An arginine on a target loop, with a long stem to lie against and a positive tip to pair with, is the most distinctive residue of this site. The target is a putative 3-methyladenine DNA glycosylase from a Candidatus Melainabacteria bacterium, possibly just one domain of it, and the binder is a 66-residue minibinder with two helices at the interface.

Target sequence: MFKPLKRSFFERNTLEVAPELLGKNIILRQSRKKERRGIIVEVEAYTNDDPACHAARGKTLRNEVMFGPGGFSYVYFIYGMYHCLNFVTEEEGIPGAVLIRALEIPDEDPRIASGPGKLCKHLKITKNHNKLDCCNEDSSLIVTNNNSNKKHCFPITQTQRIGISQASHYPWRWYIKDNPSVSKTIEKRV

Starting binder: MLSIKGMIRMLELHAPNVEEDYKAFIKFVKEGKFKKAKIVLKELKEMIKEDKEILDELEEELFGKQ

Structure prediction before any mutation:
Amino acid sequence: MFKPLKRSFFERNTLEVAPELLGKNIILRQSRKKERRGIIVEVEAYTNDDPACHAARGKTLRNEVMFGPGGFSYVYFIYGMYHCLNFVTEEEGIPGAVLIRALEIPDEDPRIASGPGKLCKHLKITKNHNKLDCCNEDSSLIVTNNNSNKKHCFPITQTQRIGISQASHYPWRWYIKDNPSVSKTIEKRV
Amino acid sequence: MLSIKGMIRMLELHAPNVEEDYKAFIKFVKEGKFKKAKIVLKELKEMIKEDKEILDELEEELFGKQ
Repeated sequence: MFKPLKRSFFERNTLEVAPELLGKNIILRQSRKKERRGIIVEVEAYTNDDPACHAARGKTLRNEVMFGPGGFSYVYFIYGMYHCLNFVTEEEGIPGAVLIRALEIPDEDPRIASGPGKLCKHLKITKNHNKLDCCNEDSSLIVTNNNSNKKHCFPITQTQRIGISQASHYPWRWYIKDNPSVSKTIEKRV
Repeated sequence: MLSIKGMIRMLELHAPNVEEDYKAFIKFVKEGKFKKAKIVLKELKEMIKEDKEILDELEEELFGKQ
């Protein structure tokens, strides 16, 4: 039923991939009987020419996955605080990634996965989820289309990224407008 | 849905990470770095719990319910 997105989806310009991930499902499969799911509602793009990107200072053992095939996960632990989940974009050799910042979890508190650390805690992301081929049907971590098979039917807000010191004005954060699971919004009170 | 082959592949990928966290936890405890040890232990326990669940399911699939 749930087929992973093809590698060709991820091996495109990061600024195209990022907003198109909104509304897609993340499915983390622990076994045939157990899985965790979330709907992507907030993302950020990190690109080749981006001083805020982990690859900006060159290829390292930690970030080498960013230079590989698109559709691989990139999971890292930040400052002893929490994990961050990314999906690698661009063709092999060109570093790029989309950070997942928030998920909507059906039938749960809308704030349970409203942040990059919160969503990883909810999904129980560990280093075991780093460098997975999310385009492989046997992967424990995949991204799938919603039942509609449409790109999206909801308004999107595009704005600045959060928590970075360089290129902080780049408008490379997208989220589903008015979705209560988004970590931080710029809309005025309604 | 994960196959038996997929679950075996998960264990192959998990094993070096579990070993790394065991070694890190032991090292931090011996060095008295208990804050760091606690952080590693939390991840290690989660990984072990998930591997236990995979192994339980594999046991059922390969050998029948015990």

All structures and binding outcomes here are computed, and none has been measured. Each design makes replacements in the incumbent, the best binder so far, and is compared with it.

## Design 1: E50M

If you try E50M in the binder, what do you anticipate for binding? Prediction: a large decline.

E50, on the binder's second helix, rests against target Q30. With methionine, the model finds no reliable bound arrangement. Methionine offers similar length without the charge, so this polar spot may need more than something to fill it.

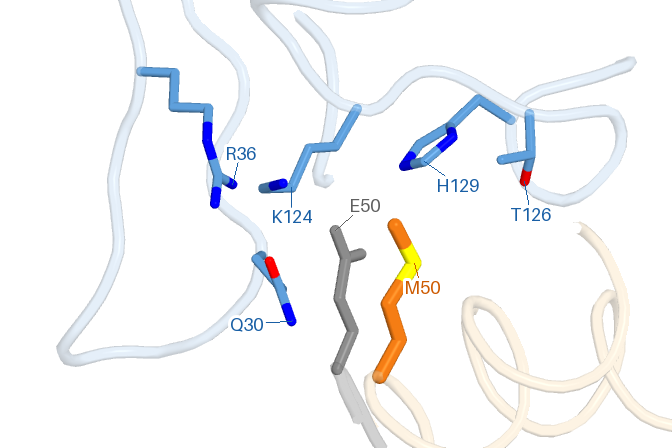
E50M near target Q30, R36 and K124, with the old side chain gray, the new one orange and target residues blue. Here and below, any dashes link polar atoms that lie close in one sampled model; a bond that most other predictions lack is treated as absent in the text.

## Design 2: E50D

Does E50D compromise binding relative to the incumbent? Prediction: yes, it does.

Aspartate keeps the charge but is one carbon shorter, and the binder's placement is again uncertain. The decline is milder than with methionine, suggesting that both charge and reach matter beside target Q30.

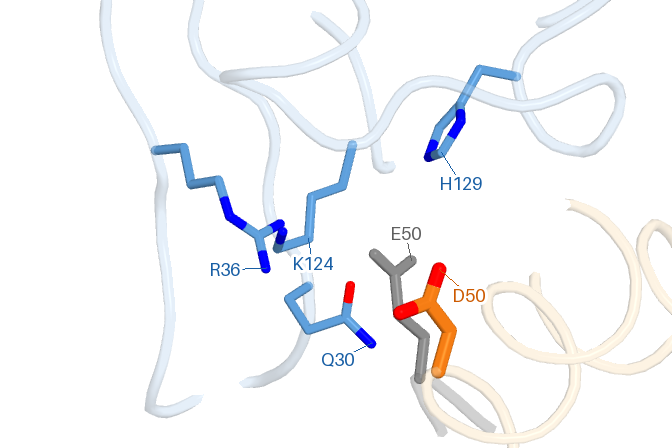
E50D near target Q30, R36 and K124.

## Design 3: E43H

Would you expect E43H to help the binder engage the target? Prediction: no, it should hinder engagement severely.

Binder E43, on the second helix, hydrogen-bonds to target H83 and the backbone of K127, while touching T126 and K127. The variant has no trustworthy docked structure. A histidine ring probably cannot reproduce the bridge that a flexible carboxylate makes between those partners.

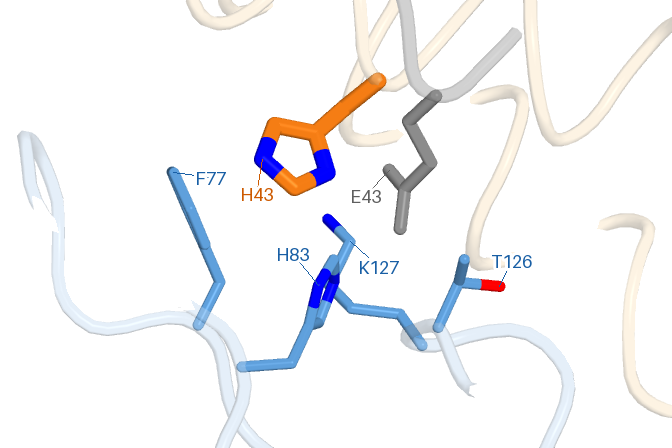
E43H among target F77, H83, T126 and K127.

## Design 4: H14R+D21E

Does H14R+D21E weaken the interaction? Prediction: yes, greatly.

On the binder's first helix, H14 lies against target N128 and D21 forms a salt bridge with target K127. No convincing complex emerges after the change. Arginine adds positive charge near that lysine's loop, and glutamate may overshoot the bridge, but either could be responsible.

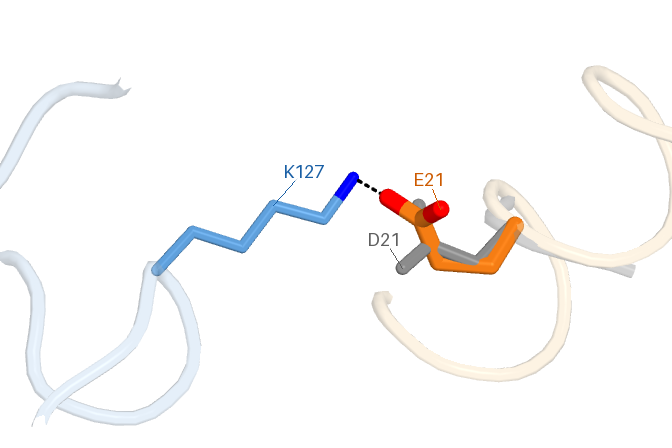
D21E beside target K127.

## Design 5: S3Y+M10L

What does S3Y+M10L mean for target engagement? Prediction: probably much weaker engagement.

S3, in the binder's opening loop, hydrogen-bonds to target D138, and M10 on the first helix nestles against target Q30 and S140. The variant cannot be placed with confidence. Tyrosine carries its hydroxyl much farther out than serine, and leucine is shorter and more branched than methionine, so both could spoil the fit.

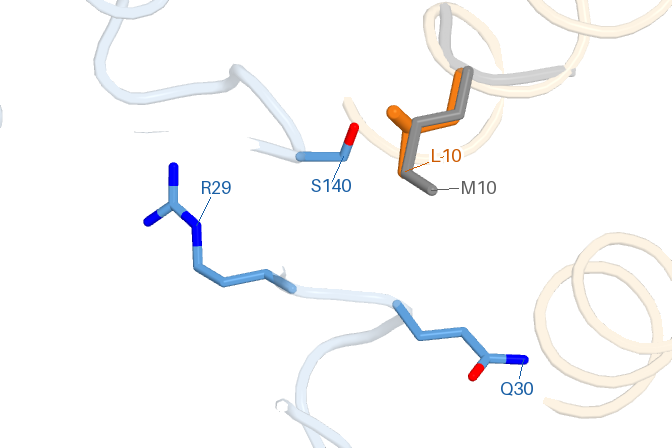
M10L near target R29, Q30 and S140, with the variant laid onto the earlier design's pose.

## Design 6: I39F+E57L

Is I39F+E57L likely to strengthen binding? Prediction: no, it probably weakens it sharply.

On the binder's second helix, I39 meets target F77, while E57 hydrogen-bonds to target S31 and the backbone of R32 and K33. Leucine's side chain cannot make those bonds, a plausible reason why no dependable complex appears. The bulkier phenylalanine may also contribute.

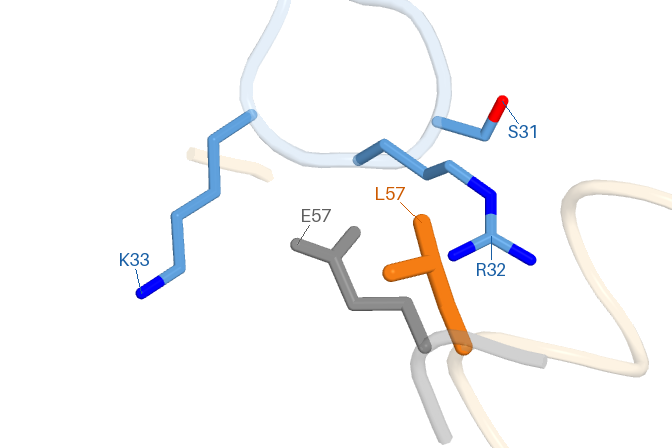
E57L beside target S31, R32 and K33.

## Design 7: M10A

What would you anticipate from M10A? Prediction: a decline in binding.

Alanine removes most of the binder side chain that reaches target Q30 and S140, and the docking becomes doubtful. This replacement stands alone, so it points to a role for methionine itself, probably in filling space.

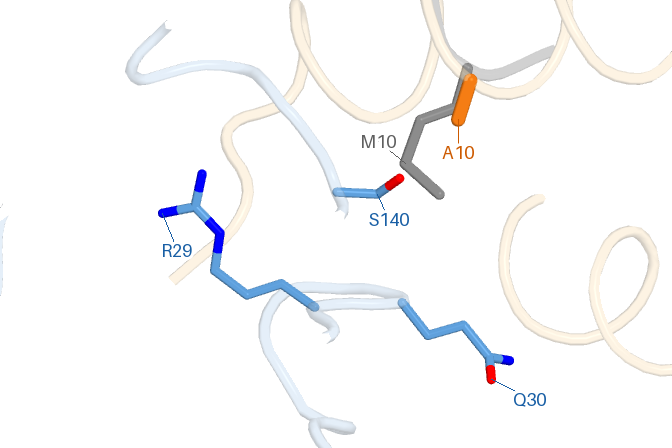
M10A near target R29, Q30 and S140.

## Design 8: E53R

Does E53R compromise binding? Prediction: yes, badly.

Binder E53, on the second helix, hydrogen-bonds to target Q30 and pairs with the charge of target K34. The arginine variant yields no credible binding geometry. Reversing the charge likely turns attraction into repulsion.

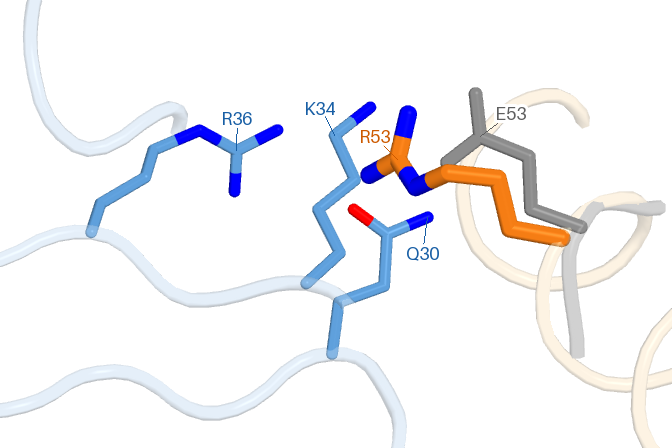
E53R near target Q30, K34 and R36, with the variant laid onto the earlier design's pose.

## Design 9: M47L+E57Y

Should M47L+E57Y help the binder engage? Prediction: no, it should hinder engagement considerably.

M47, on the binder's second helix, sits against target T126 and N128. Leucine shortens its reach, while tyrosine puts a large neutral ring where E57 bonds to the target's S31 to K33 stretch. Where the variant binds is unresolved. Both designs that lose E57 fare poorly, though neither isolates it.

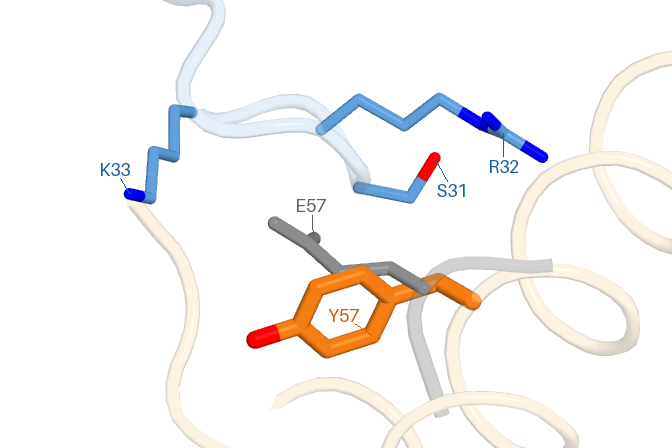
E57Y beside target S31, R32 and K33.

## Design 10: E61Q

Does E61Q weaken the interaction? Prediction: yes, by a wide margin.

Near the end of the binder's second helix, E61 forms a salt bridge with target R32, the loop arginine. Glutamine has almost the same shape but no charge, and the model no longer settles on a complex. The charge itself therefore seems important.

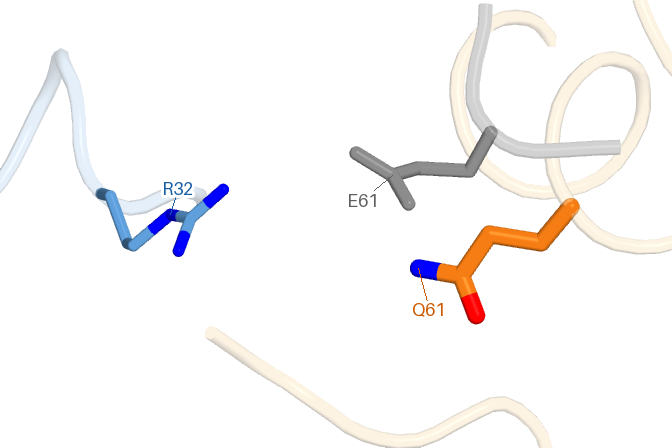
E61Q beside target R32.

## Design 11: H14F+E61R

What follows from H14F+E61R? Prediction: probably far weaker engagement.

Phenylalanine removes the binder's polar ring beside target N128, and arginine puts a positive charge where E61 pairs with target R32. No well-defined complex results. Since merely neutralizing E61 is predicted to be costly, reversing it could explain the outcome, leaving the effect of H14F unknown.

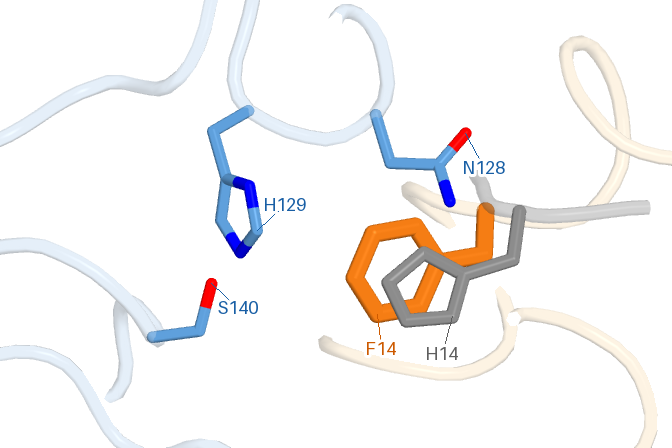
H14F near target N128, H129 and S140.

## Design 12: E46L

Is E46L likely to strengthen binding? Prediction: yes, substantially.

Binder E46, on the second helix, rests on target K124 and T126 without forming a salt bridge. Leucine touches the same residues, so the gain does not come from new partners at this position. A nonpolar side chain probably suits the lysine's carbon stem and the threonine's methyl group, and avoids the cost of stripping water from an unpaired carboxylate. E46L is carried forward as the new incumbent.

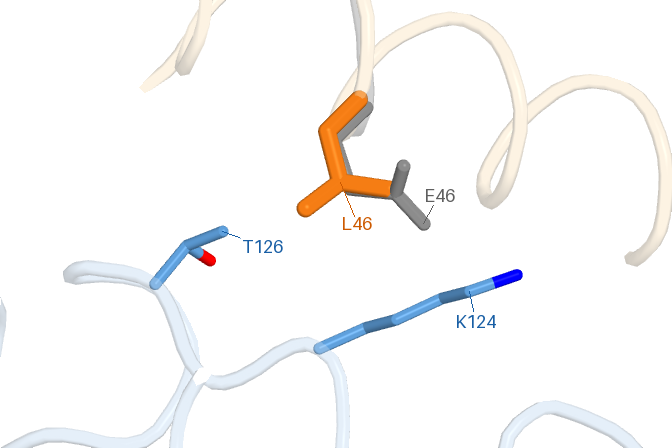
E46L against target K124 and T126.

## Design 13: I39Y+L46E

If you try I39Y+L46E, what do you anticipate? Prediction: a decline in binding.

Tyrosine keeps the binder's contact with target F77 and also reaches G80, while the restored glutamate still touches target K124 and T126. Elsewhere, binder E43 gains packing against target H83, but binder M7 leaves target R32, and binder E50 loses the salt bridge it makes with target R36 in the incumbent. Giving up L46 is the likely cost, and tyrosine's own effect cannot be separated. The incumbent stays.

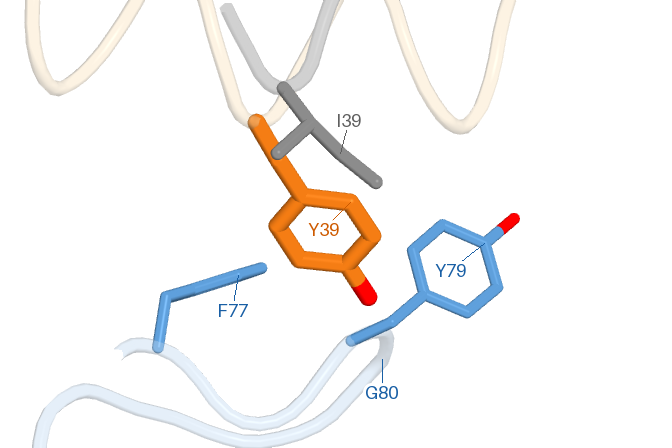
I39Y near target F77, Y79 and G80.

## Design 14: M7E+L13H

Does M7E+L13H compromise binding relative to the incumbent? Prediction: no, it improves it.

Both positions lie on the binder's first helix. Like M7, E7 lies against target R32, but it also hydrogen-bonds to that residue's backbone. L13 only grazes target L132, whereas H13 presses against L132 and N128 and hydrogen-bonds to the backbone of target N128 and N130.

Binder L2 and I4 also come up against target R32, and binder I54 meets target S31 as E57 loses its packing there. Satisfying exposed backbone groups plausibly explains the gain, though neither replacement can claim it alone. Both join E46L in the new incumbent.

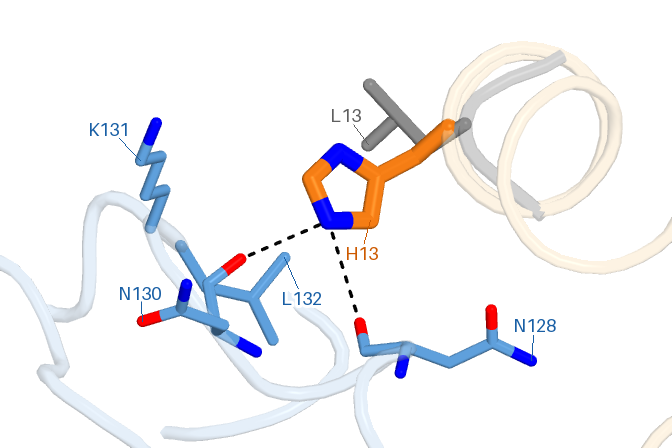
L13H near target N128, N130, K131 and L132.

## Design 15: I4S

Would you expect I4S to help the binder engage? Prediction: no, engagement seems unaffected.

On the binder's first helix, I4 leans on target R32. Serine trades that packing for a hydrogen bond to the same arginine, and binder E57 gains a backbone hydrogen bond there too. The gains and losses appear to balance, and the incumbent keeps I4.

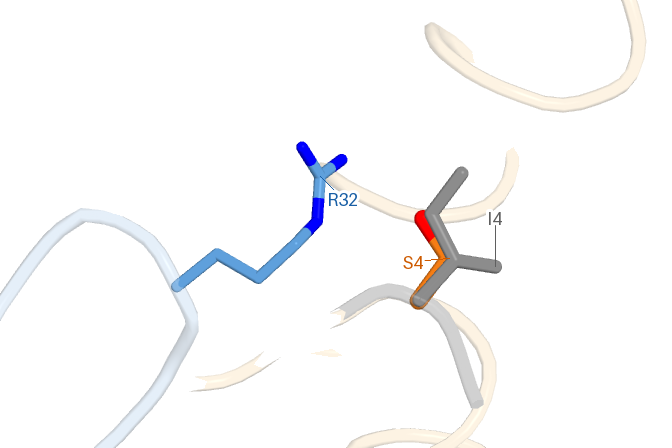
I4S beside target R32.

## What this target wants

The best design carries M7E+L13H+E46L. It is predicted to bind far better than the start, with a confidently modelled interface.

Final binder: MLSIKGEIRMLEHHAPNVEEDYKAFIKFVKEGKFKKAKIVLKELKLMIKEDKEILDELEEELFGKQ

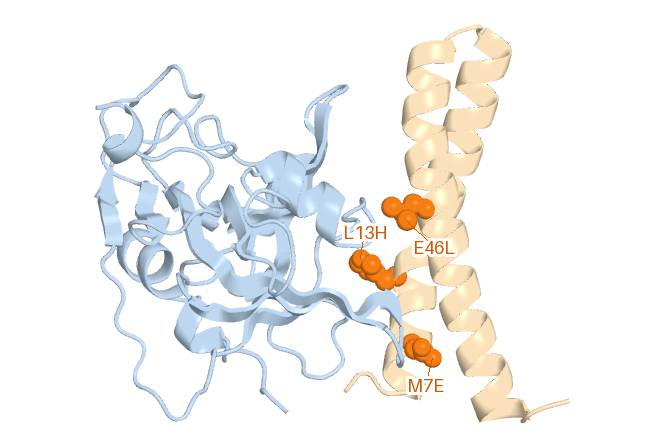
The final complex, with the target pale blue, the binder pale orange and side chains that differ from the start as orange spheres.

The predictions favor binder glutamates that have specific partners: E43 with target H83 and the K127 backbone, E50 with Q30 and R36, E53 with Q30 and K34, and E61 with R32. Each fares worse when replaced alone. Binder E57 at the target's S31 to K33 stretch and D21 at K127 also look worth keeping, though they are changed only in pairs.

Where the contact is packing alone, the predictions favor nonpolar side chains at binder L46, against target K124 and T126, and M10, against S140. They also favor binder E7 and H13 together, offering hydrogen bonds to the target's loop backbone, while position 4 accepts isoleucine or serine.

The changes to avoid, by these predictions, are neutralizing, reversing or shortening a paired acid, and trimming M10 to alanine. Even beside a target lysine, an acid that makes no salt bridge can be worth trading for leucine.